# Nanobody changes on the exposed phenylalanine face of a pentapeptide repeat protein

The most distinctive feature of this site is an exposed phenylalanine. It sits on a strand of a pentapeptide repeat protein from the Terrabacteria group, beside two other greasy side chains and one acid. The binder is a nanobody, a single antibody domain that reads its target mainly through three loops, CDR1 to CDR3. Every structure and every outcome below is a prediction model's opinion of the interface, not a laboratory measurement.

Target sequence: MLSKDALWNCENVTVYDSFISGEYLGWNSKNLTFVNCIIESLQGLCYIDNLKMKNCQLLNTTLAFEYSTVDVQINGNIDSVINPSGGVIRAEGIDELIMDETKIDPEKTQVITGEIKYAV

Starting binder sequence: QVQLQESGGGLVQPGGSLRLSCIASGRIPDNYIMGWFRQVPGKERTFVSGISWGDGKTYYVNSVKGRFTISRDRAKNTVYLQMNSLKPEDTAVYYCAAIDLDYGKTYWGQGTQVTVSS

Here is the predicted structure of the unmutated complex.
């Protein structure tokens, strides 16, 4: 997906089988779904109401999911995640997880990684 | 329509190396990403590495960073994957892929088996 609006302010959009590279992917969208996608996005997938991802891979994607509600299944690693609003993040690993309890309720987001158990 | 022909797969011991090649038919547009996916039986095909045909930007999944190197030769319409420090977990069928970013279409090779014996 090339030279598009990076899916800003979308509503009820599903993207299949795509390679997407662009900063700030998906910002301010509602009911945004990715299936079998490969995504590179600095500060990507933030400010989304009801983000769904199935069988996706993230490459060089930092500070992801800020203030998004999520239900995501990522094959492989996520470079960093910041302040999701709620939901479920499944990945094999997250290199940096940032949860600022003055800004969000960390208990609203379940983070499930492969061999690494959450610290409570 | 892009047609892809892979070569270079085989059997190797852990810690060994292989070099995969993929020759594409015809001219590859600059907006394509050329790359490699791999598939283990019973699982979905997953991205491994890619290179932007136009500007040469490279992409790697974390599990192969530092061990695999993708490169291209534009004059020969060929993409290469140098695989070093191979692990049993790298065992898969490797597919060359040509990804047309404008139309969201991916063209696939036939696959080449890479086996890393433990």
């Amino acid at each position: 997906m090339l030279s598009k609006d990076a899916l800003w302010n979308c509503e009820n959009v599903t993207v299949y089988d795509s390679f997407i590279s662009g900063e700030y992917l998906g910002w301010n969208s509602k009911n945004l779904t990715f299936v079998n996608c490969i995504i590179e996005s600095l500060q990507g997938l933030c400010y989304i109401d009801n983000l769904k991802m199935k069988n996706c891979q993230l490459l060089n994607t930092t500070l992801a999911f800020e203030y998004s509600t999520v239900d995501v299944q990522i094959n492989g690693n996520i470079d960093s995640v910041i302040n999701p609003s709620g939901g479920v993040i499944r990945a094999e690993g997250i290199d940096e997880l940032i949860m600022d309890e003055t800004k969000i309720d960390p208990e609203k987001t379940q983070v499930i990684t492969g061999e690494i158990k959450y610290a409570v | 329509q892009v047609q892809l022909q892979e070569s270079g797969g085989g059997l190797v011991q852990p810690g060994g190396s292989l070099r995969l090649s993929c020759i594409a038919s015809g001219r590859i547009p600059d907006n394509y990403i050329m790359g490699w996916f791999r598939q283990v039986p019973g699982k979905e095909r997953t991205f491994v590495s890619g290179i932007s045909w136009g500007d040469g930007k490279t992409y790697y999944v974390n599990s192969v960073k530092g061990r695999f190197t993708i490169s291209r030769d534009r004059a020969k319409n060929t993409v290469y994957l140098q695989m070093n420090s191979l692990k049993p977990e790298d065992t898969a069928v490797y597919y060359c892929a040509a990804i047309d970013l404008d139309y969201g279409k991916t063209y696939w090779g036939q696959g080449t088996q890479v086996t890393v014996s433990s």

Numbering runs sequentially along each chain, without antibody numbering schemes.

The phenylalanine is the target's Phe19. In the starting model it meets the binder's Ile33 (CDR1), Phe47 (framework), Tyr59 (CDR2), and Ile99 and Leu101 (CDR3). The target's Ile38 and Leu59 extend the greasy patch, and its Glu40 forms a salt bridge with the binder's Lys57. Each variant below is built on the current lead, which at first is this starting design.

## K57N with T106A

Lys57, in CDR2, holds the salt bridge to the target's Glu40. K57N replaces it with a neutral amide, while T106A trims a CDR3 threonine that has no steady contact. Predicted affinity is much lower, and the current lead stays. The model no longer settles on a placement, so there are no new contacts to read. Loss of the positive charge facing Glu40 is a likely contributor.

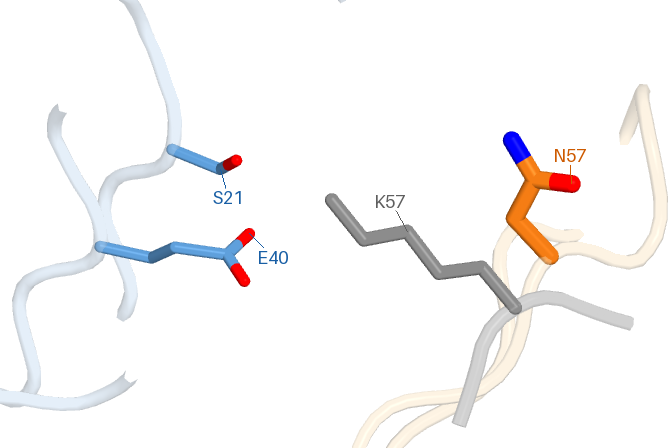
Close-up of K57N with the target's Ser21 and Glu40; the old side chain is gray, the new one orange and the target's residues blue. In every panel, a dashed line is a polar contact in that particular model; a bond that most other predictions lack is treated as absent in the text.

## K57T with I99Y

K57T again removes the lysine that pairs with the target's Glu40, this time for a short hydroxyl side chain. I99Y puts a large aromatic ring in CDR3, where isoleucine packs against the target's Phe19. The variant is not carried forward: its predicted affinity is much lower, and its placement is again unresolved. The lost charge may matter here too, although the bulkier residue 99 could equally be responsible.

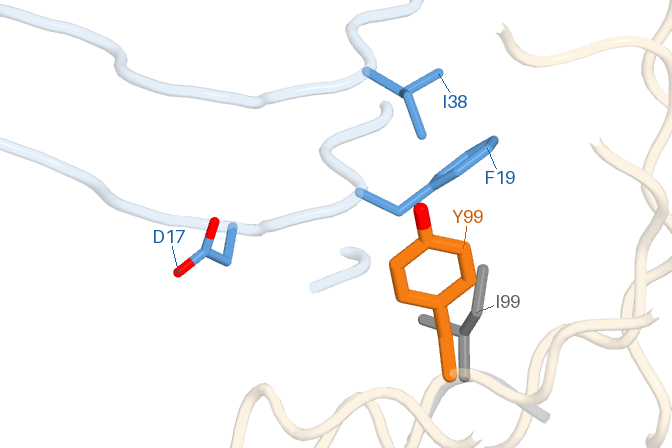
Close-up of I99Y with the target's Asp17, Phe19 and Ile38.

## I33F with L101S

Ile33 rests on the target's Phe19. Leu101 touches the target's Leu2 and Phe19, and its backbone hydrogen-bonds to the backbone of Met1. I33F adds an aromatic ring in CDR1; L101S swaps a greasy CDR3 side chain for a small polar one. Predicted affinity is much higher, and both changes enter the current lead.

The binder settles differently on the target. Phe33 now covers Phe19 and Ile38, while the Ser101 side chain hydrogen-bonds to the backbone of Phe19 and rests against Ser18. Tyr59 gains a hydrogen bond to Glu40, and Ile99 moves onto Ser18. A ring suits the greasy patch and a hydroxyl suits exposed backbone, but the two contributions cannot be separated.

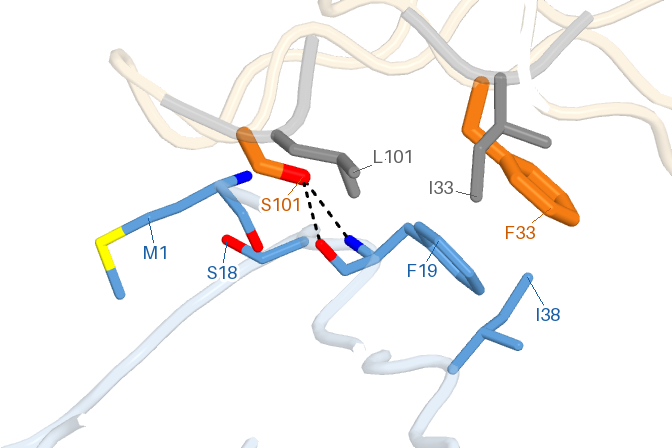
Close-up of L101S and I33F with the target's Met1, Ser18, Phe19 and Ile38, the old binder laid onto the new pose.

## Y59P with S101H

Tyr59, in CDR2, packs on the target's Phe19, Glu40 and Leu59 and hydrogen-bonds to Glu40. Y59P removes both its ring and its hydroxyl. S101H replaces the small serine that bonds to the backbone of Phe19 with a much larger side chain. The result is a much lower predicted affinity and no dependable placement, so the current lead is kept. Proline cannot supply tyrosine's aromatic surface or its hydrogen bond, which probably hurts.

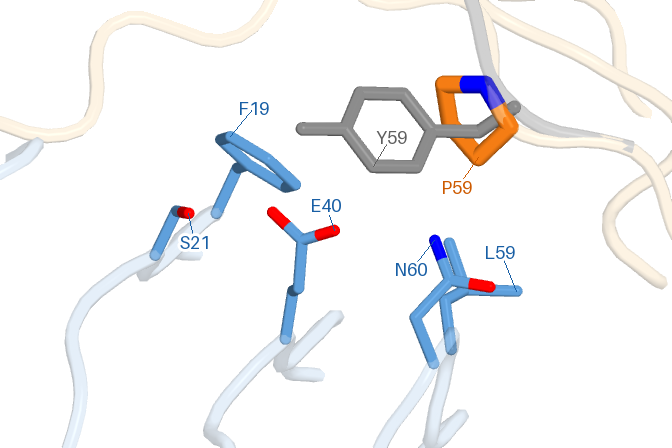
Close-up of Y59P with the target's Phe19, Ser21, Glu40, Leu59 and Asn60, the variant laid onto the earlier design's pose.

## S52N with T106V

Ser52, in CDR2, only grazes the target's Leu2 and Phe19, and Thr106 makes similarly slight contact with Asp17. S52N introduces a larger polar amide; T106V exchanges a hydroxyl for a methyl group. Predicted affinity is lower, and neither change is kept. Asn52 still only grazes Phe19. Val106 packs on Asp17, and the binder's Lys65 gains a hydrogen bond to Asn60, but Tyr59 loses its bond to Glu40. That loss may outweigh the gains.

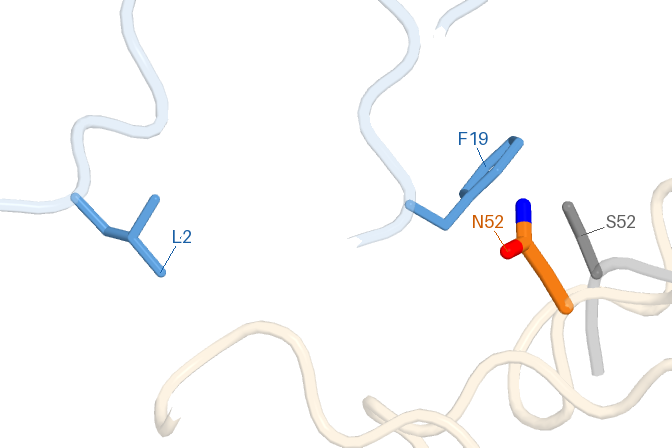
Close-up of S52N with the target's Leu2 and Phe19.

## S101A with G104N

S101A removes the hydroxyl that bonds to the backbone of the target's Phe19. G104N adds an amide side chain at a CDR3 glycine lying lightly against Tyr16, Asp17 and Ser18. With predicted affinity much lower, the current lead does not change. Ala101 merely brushes Phe19, and Asn104 finds only light contact with Val15 and Ser18. Regained framework contacts, from Phe37 to Ile38 and from Glu44 to Asn55, do not compensate. Alanine cannot make the serine's hydrogen bond, a plausible part of the loss.

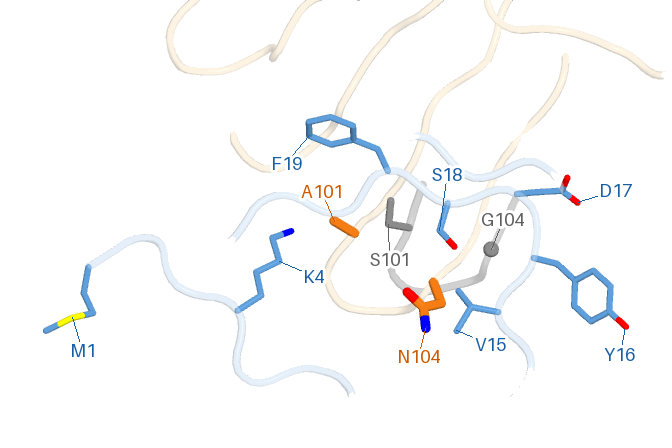
Close-up of S101A and G104N with the target's Met1, Lys4, Val15, Tyr16, Asp17, Ser18 and Phe19.

## Y59H with I99N

Y59H substitutes a smaller, more polar ring for the tyrosine that spans the target's Phe19, Glu40 and Leu59. I99N places an amide where isoleucine packs on Ser18. The model loses its hold on the binding arrangement, and predicted affinity is much lower; the current lead remains. Both changes reduce greasy surface, which may be the common problem, but the pair does not show which matters more.

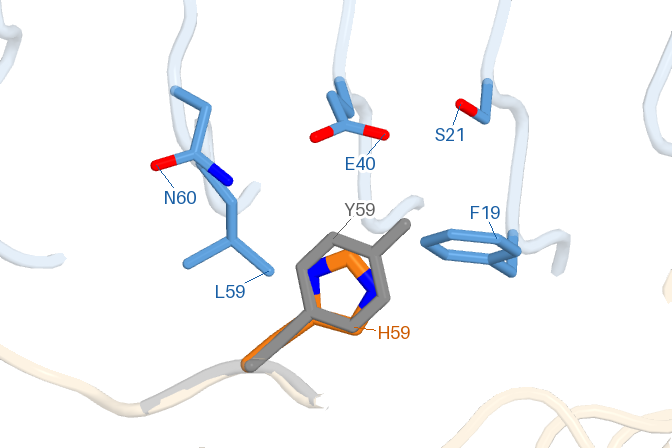
Close-up of Y59H with the target's Phe19, Ser21, Glu40, Leu59 and Asn60, the variant laid onto the earlier design's pose.

## S101I with D102L

S101I replaces the serine bonded to the backbone of Phe19 with a branched greasy residue. Next to it, D102L removes an acid that barely meets the target's Met1. Predicted affinity is lower, so the variant is set aside. Ile101 does pack on Phe19, joined there by Ile99, while Leu102 has no steady contact. Added greasy contact apparently does not repay the hydrogen bond that isoleucine cannot make.

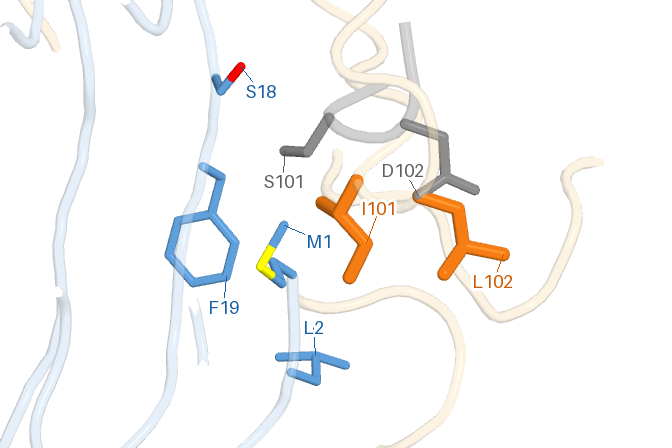
Close-up of S101I and D102L with the target's Met1, Leu2, Ser18 and Phe19.

## Y59W with S101T

Y59W enlarges the aromatic side chain lying over the target's Phe19, Glu40 and Leu59. S101T adds a methyl group to the serine that touches Ser18 and bonds to the backbone of Phe19. The current lead survives, as predicted affinity is lower. Trp59 reproduces all of tyrosine's listed contacts, including the hydrogen bond to Glu40. Thr101, however, only skims Ser18 and Phe19, and the salt bridge from Lys57 to Glu40 disappears. Extra bulk at either position could have disturbed the fit.

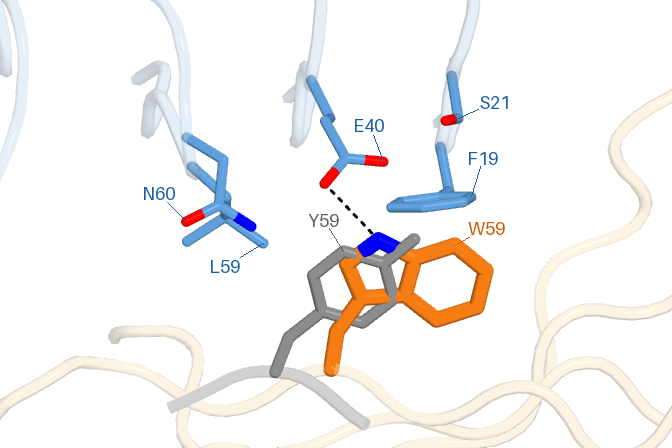
Close-up of Y59W with the target's Phe19, Ser21, Glu40, Leu59 and Asn60.

## S52T with G104S

Ser52 lies lightly against the target's Leu2 and Phe19, and Gly104 has only loose contact with Tyr16, Asp17 and Ser18. S52T adds a methyl group in CDR2, and G104S adds a small hydroxyl side chain in CDR3. Predicted affinity is higher, and both changes join the current lead. Thr52 now packs on Phe19. The Ser104 side chain packs on Tyr16 and hydrogen-bonds to its backbone. Each change plausibly helps, one through greasy contact and the other through polarity, but they were not tested apart.

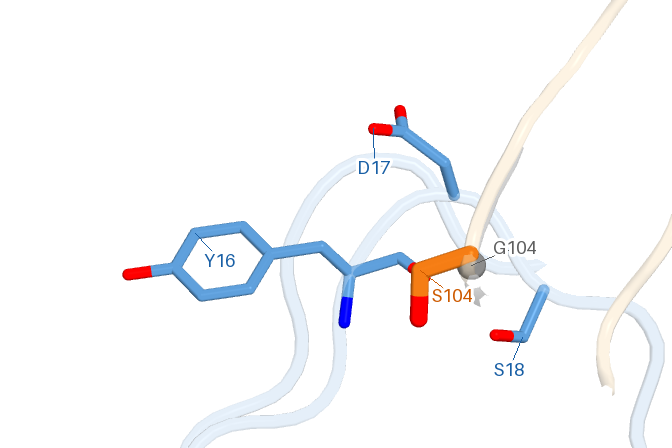
Close-up of G104S with the target's Tyr16, Asp17 and Ser18.

## T52S with S101T

T52S takes away the methyl group from the threonine packed on the target's Phe19. S101T once more enlarges the serine that bonds to the backbone of Phe19. Predicted affinity falls below that of the current lead, which is retained. Ser52 slips back to grazing Phe19; Thr101 packs on Phe19 but no longer hydrogen-bonds to it, and Ser104 stops packing on Tyr16. The smaller greasy surface at residue 52 fits the decline, though residue 101 may share the blame.

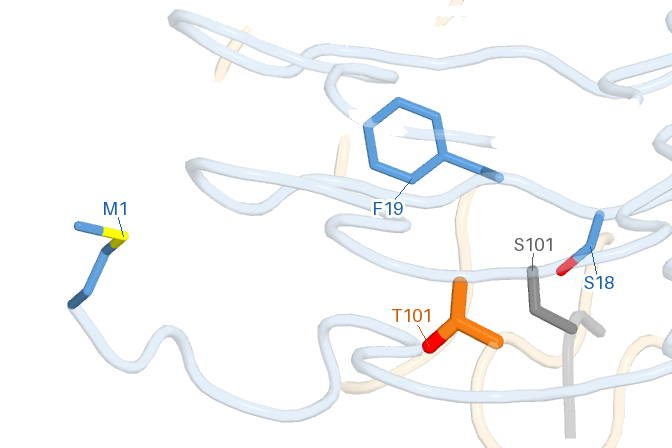
Close-up of S101T with the target's Met1, Ser18 and Phe19.

## D102Y with S104T

Asp102 has no steady contact in the current lead, whereas Ser104 packs on the target's Tyr16 and bonds to its backbone. D102Y brings in a large ring, and S104T adds one methyl group. Neither is adopted, because predicted affinity is lower. Tyr102 finds no steady partner, and Thr104 only brushes Tyr16, Asp17 and Ser18. The added bulk at residue 104 may be enough to spoil its hydrogen bond.

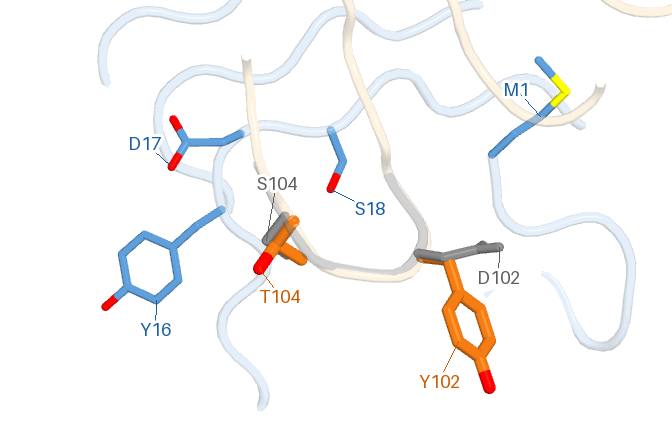
Close-up of S104T and D102Y with the target's Met1, Tyr16, Asp17 and Ser18.

## Y59S with S101G

Y59S keeps a hydroxyl but discards the ring that covers the target's Phe19 and Leu59 and reaches Glu40. S101G deletes the side chain that bonds to the backbone of Phe19. Predicted affinity is much lower, no reliable placement emerges, and the current lead stands. Serine is too small to replace tyrosine's aromatic surface, a likely cost alongside the missing side chain at residue 101.

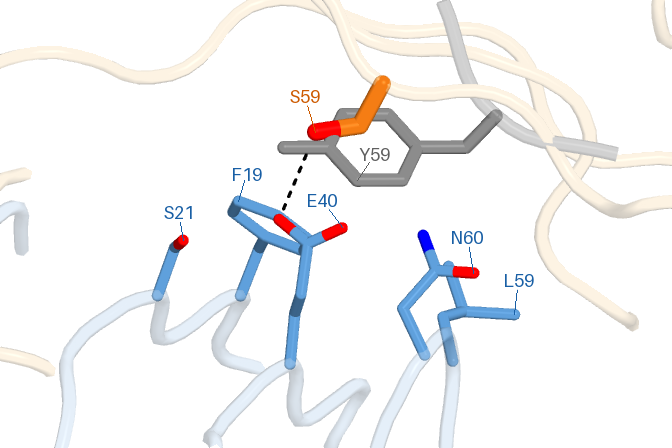
Close-up of Y59S with the target's Phe19, Ser21, Glu40, Leu59 and Asn60.

## S101G with K105Y

S101G again strips the side chain that bonds to the backbone of Phe19. K105Y trades a lysine grazing the target's Asp17 for a neutral aromatic residue. This variant, too, is dropped, with much lower predicted affinity. Gly101 has no steady contact, and Tyr105 touches Asp17 no more firmly than lysine did. Ser104 exchanges its contacts with Tyr16 for a hydrogen bond to Ser18. Glycine has no side chain with which to hold Phe19's backbone, a probable factor.

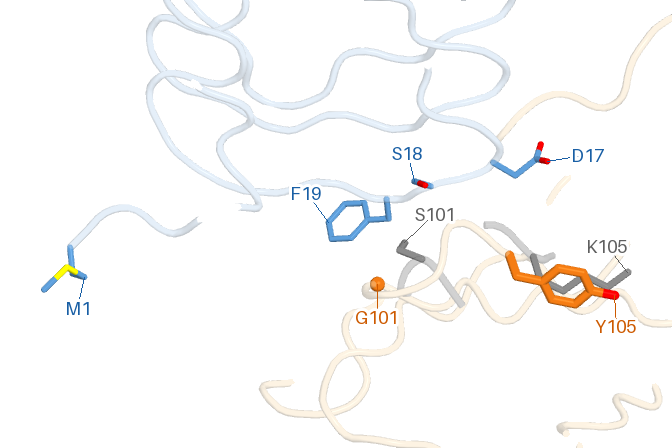
Close-up of S101G and K105Y with the target's Met1, Asp17, Ser18 and Phe19.

## S101G with D102I

Here S101G, with the same loss of the bond to Phe19, is joined by D102I, which puts a greasy residue where the aspartate has no steady contact. Predicted affinity is lower, and the current lead is unchanged. Gly101 just reaches Met1, and Ile102 gains nothing steady. Ser104 hydrogen-bonds to Ser18 but no longer packs on Tyr16. The missing hydroxyl at residue 101 remains a reasonable explanation.

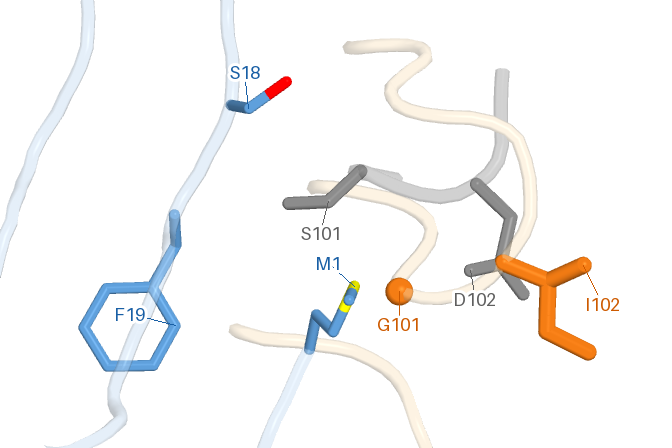
Close-up of S101G and D102I with the target's Met1, Ser18 and Phe19.

## D102F with T106Y

D102F sets a ring at the unengaged aspartate, and T106Y sets another at the threonine that lightly touches Asp17. Predicted affinity is much lower, so neither change is taken up. The binder moves to a different placement, in which Tyr106 packs on the target's Phe19 and Ser21 and Phe102 grazes Glu23 and Leu42. Two bulky rings in CDR3 may force that move, and new contact with Phe19 does not rescue it.

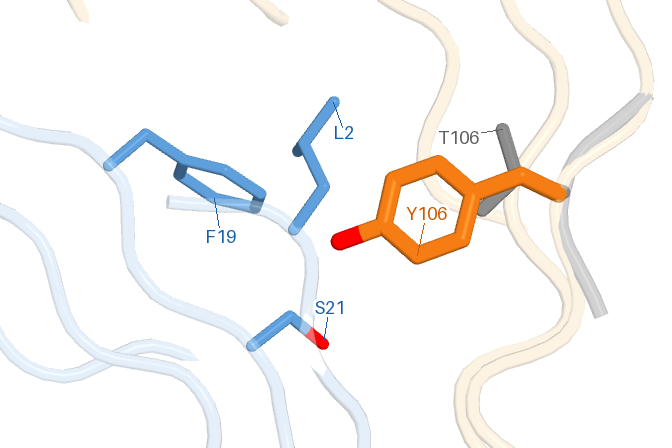
Close-up of T106Y with the target's Leu2, Phe19 and Ser21, the old binder laid onto the new pose.

## F33L with T106Q

F33L replaces the CDR1 ring on the target's Phe19 with a smaller, non-aromatic side chain. T106Q lengthens the residue beside Asp17. Predicted affinity is lower, and the current lead is kept. Leu33 still packs on Phe19, and Gln106 packs on Asp17, so the contacts alone do not explain the decline. Loss of aromatic surface at residue 33 is one possibility.

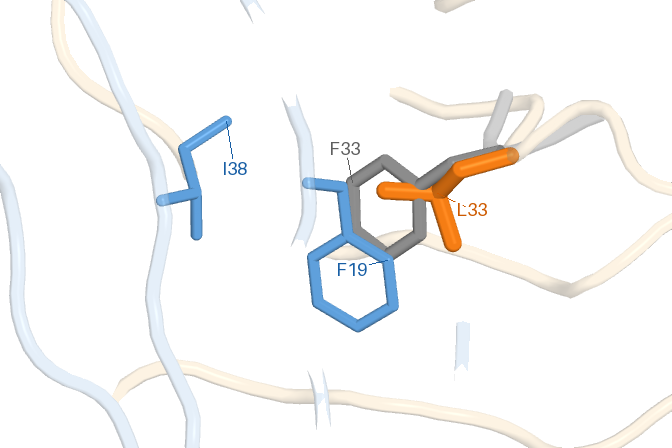
Close-up of F33L with the target's Phe19 and Ile38.

## The final design

The overall best is the design carrying I33F, S52T, L101S and G104S. Its predicted affinity is much higher than that of the starting design, and the model is confident of its interface.

Final binder sequence: QVQLQESGGGLVQPGGSLRLSCIASGRIPDNYFMGWFRQVPGKERTFVSGITWGDGKTYYVNSVKGRFTISRDRAKNTVYLQMNSLKPEDTAVYYCAAIDSDYSKTYWGQGTQVTVSS

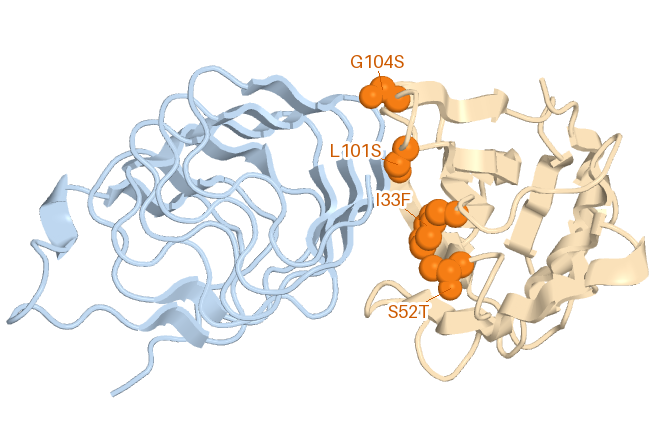
The whole final complex, with the target pale blue, the binder pale orange and the side chains that differ from the start shown as orange spheres.

## What this target wants from a binder

The predictions favor covering Phe19 from several directions. At residue 33 they favor phenylalanine over isoleucine or leucine, and at residue 52 threonine over serine or asparagine, though always with a second change present. Residue 59 favors tyrosine, which combines a ring with a hydrogen bond to Glu40; proline, histidine and serine accompany large losses, and tryptophan a smaller one.

Residue 57 should carry a positive charge for Glu40, since both neutral replacements fare much worse in their pairs. Small hydroxyl side chains suit the exposed backbone: serine at residue 101 for Phe19, and serine at residue 104 for Tyr16. At residue 101, histidine, alanine, isoleucine, threonine and glycine all appear in weaker variants.

The predictions advise against bulk at residues 101 and 104, and against greasy or aromatic replacements at residue 102, which never gain a steady contact. At residue 106, extra contact with Asp17 or Phe19 never coincides with improvement. A new contact is worth having only if the arrangement around Phe19 and Glu40 survives it.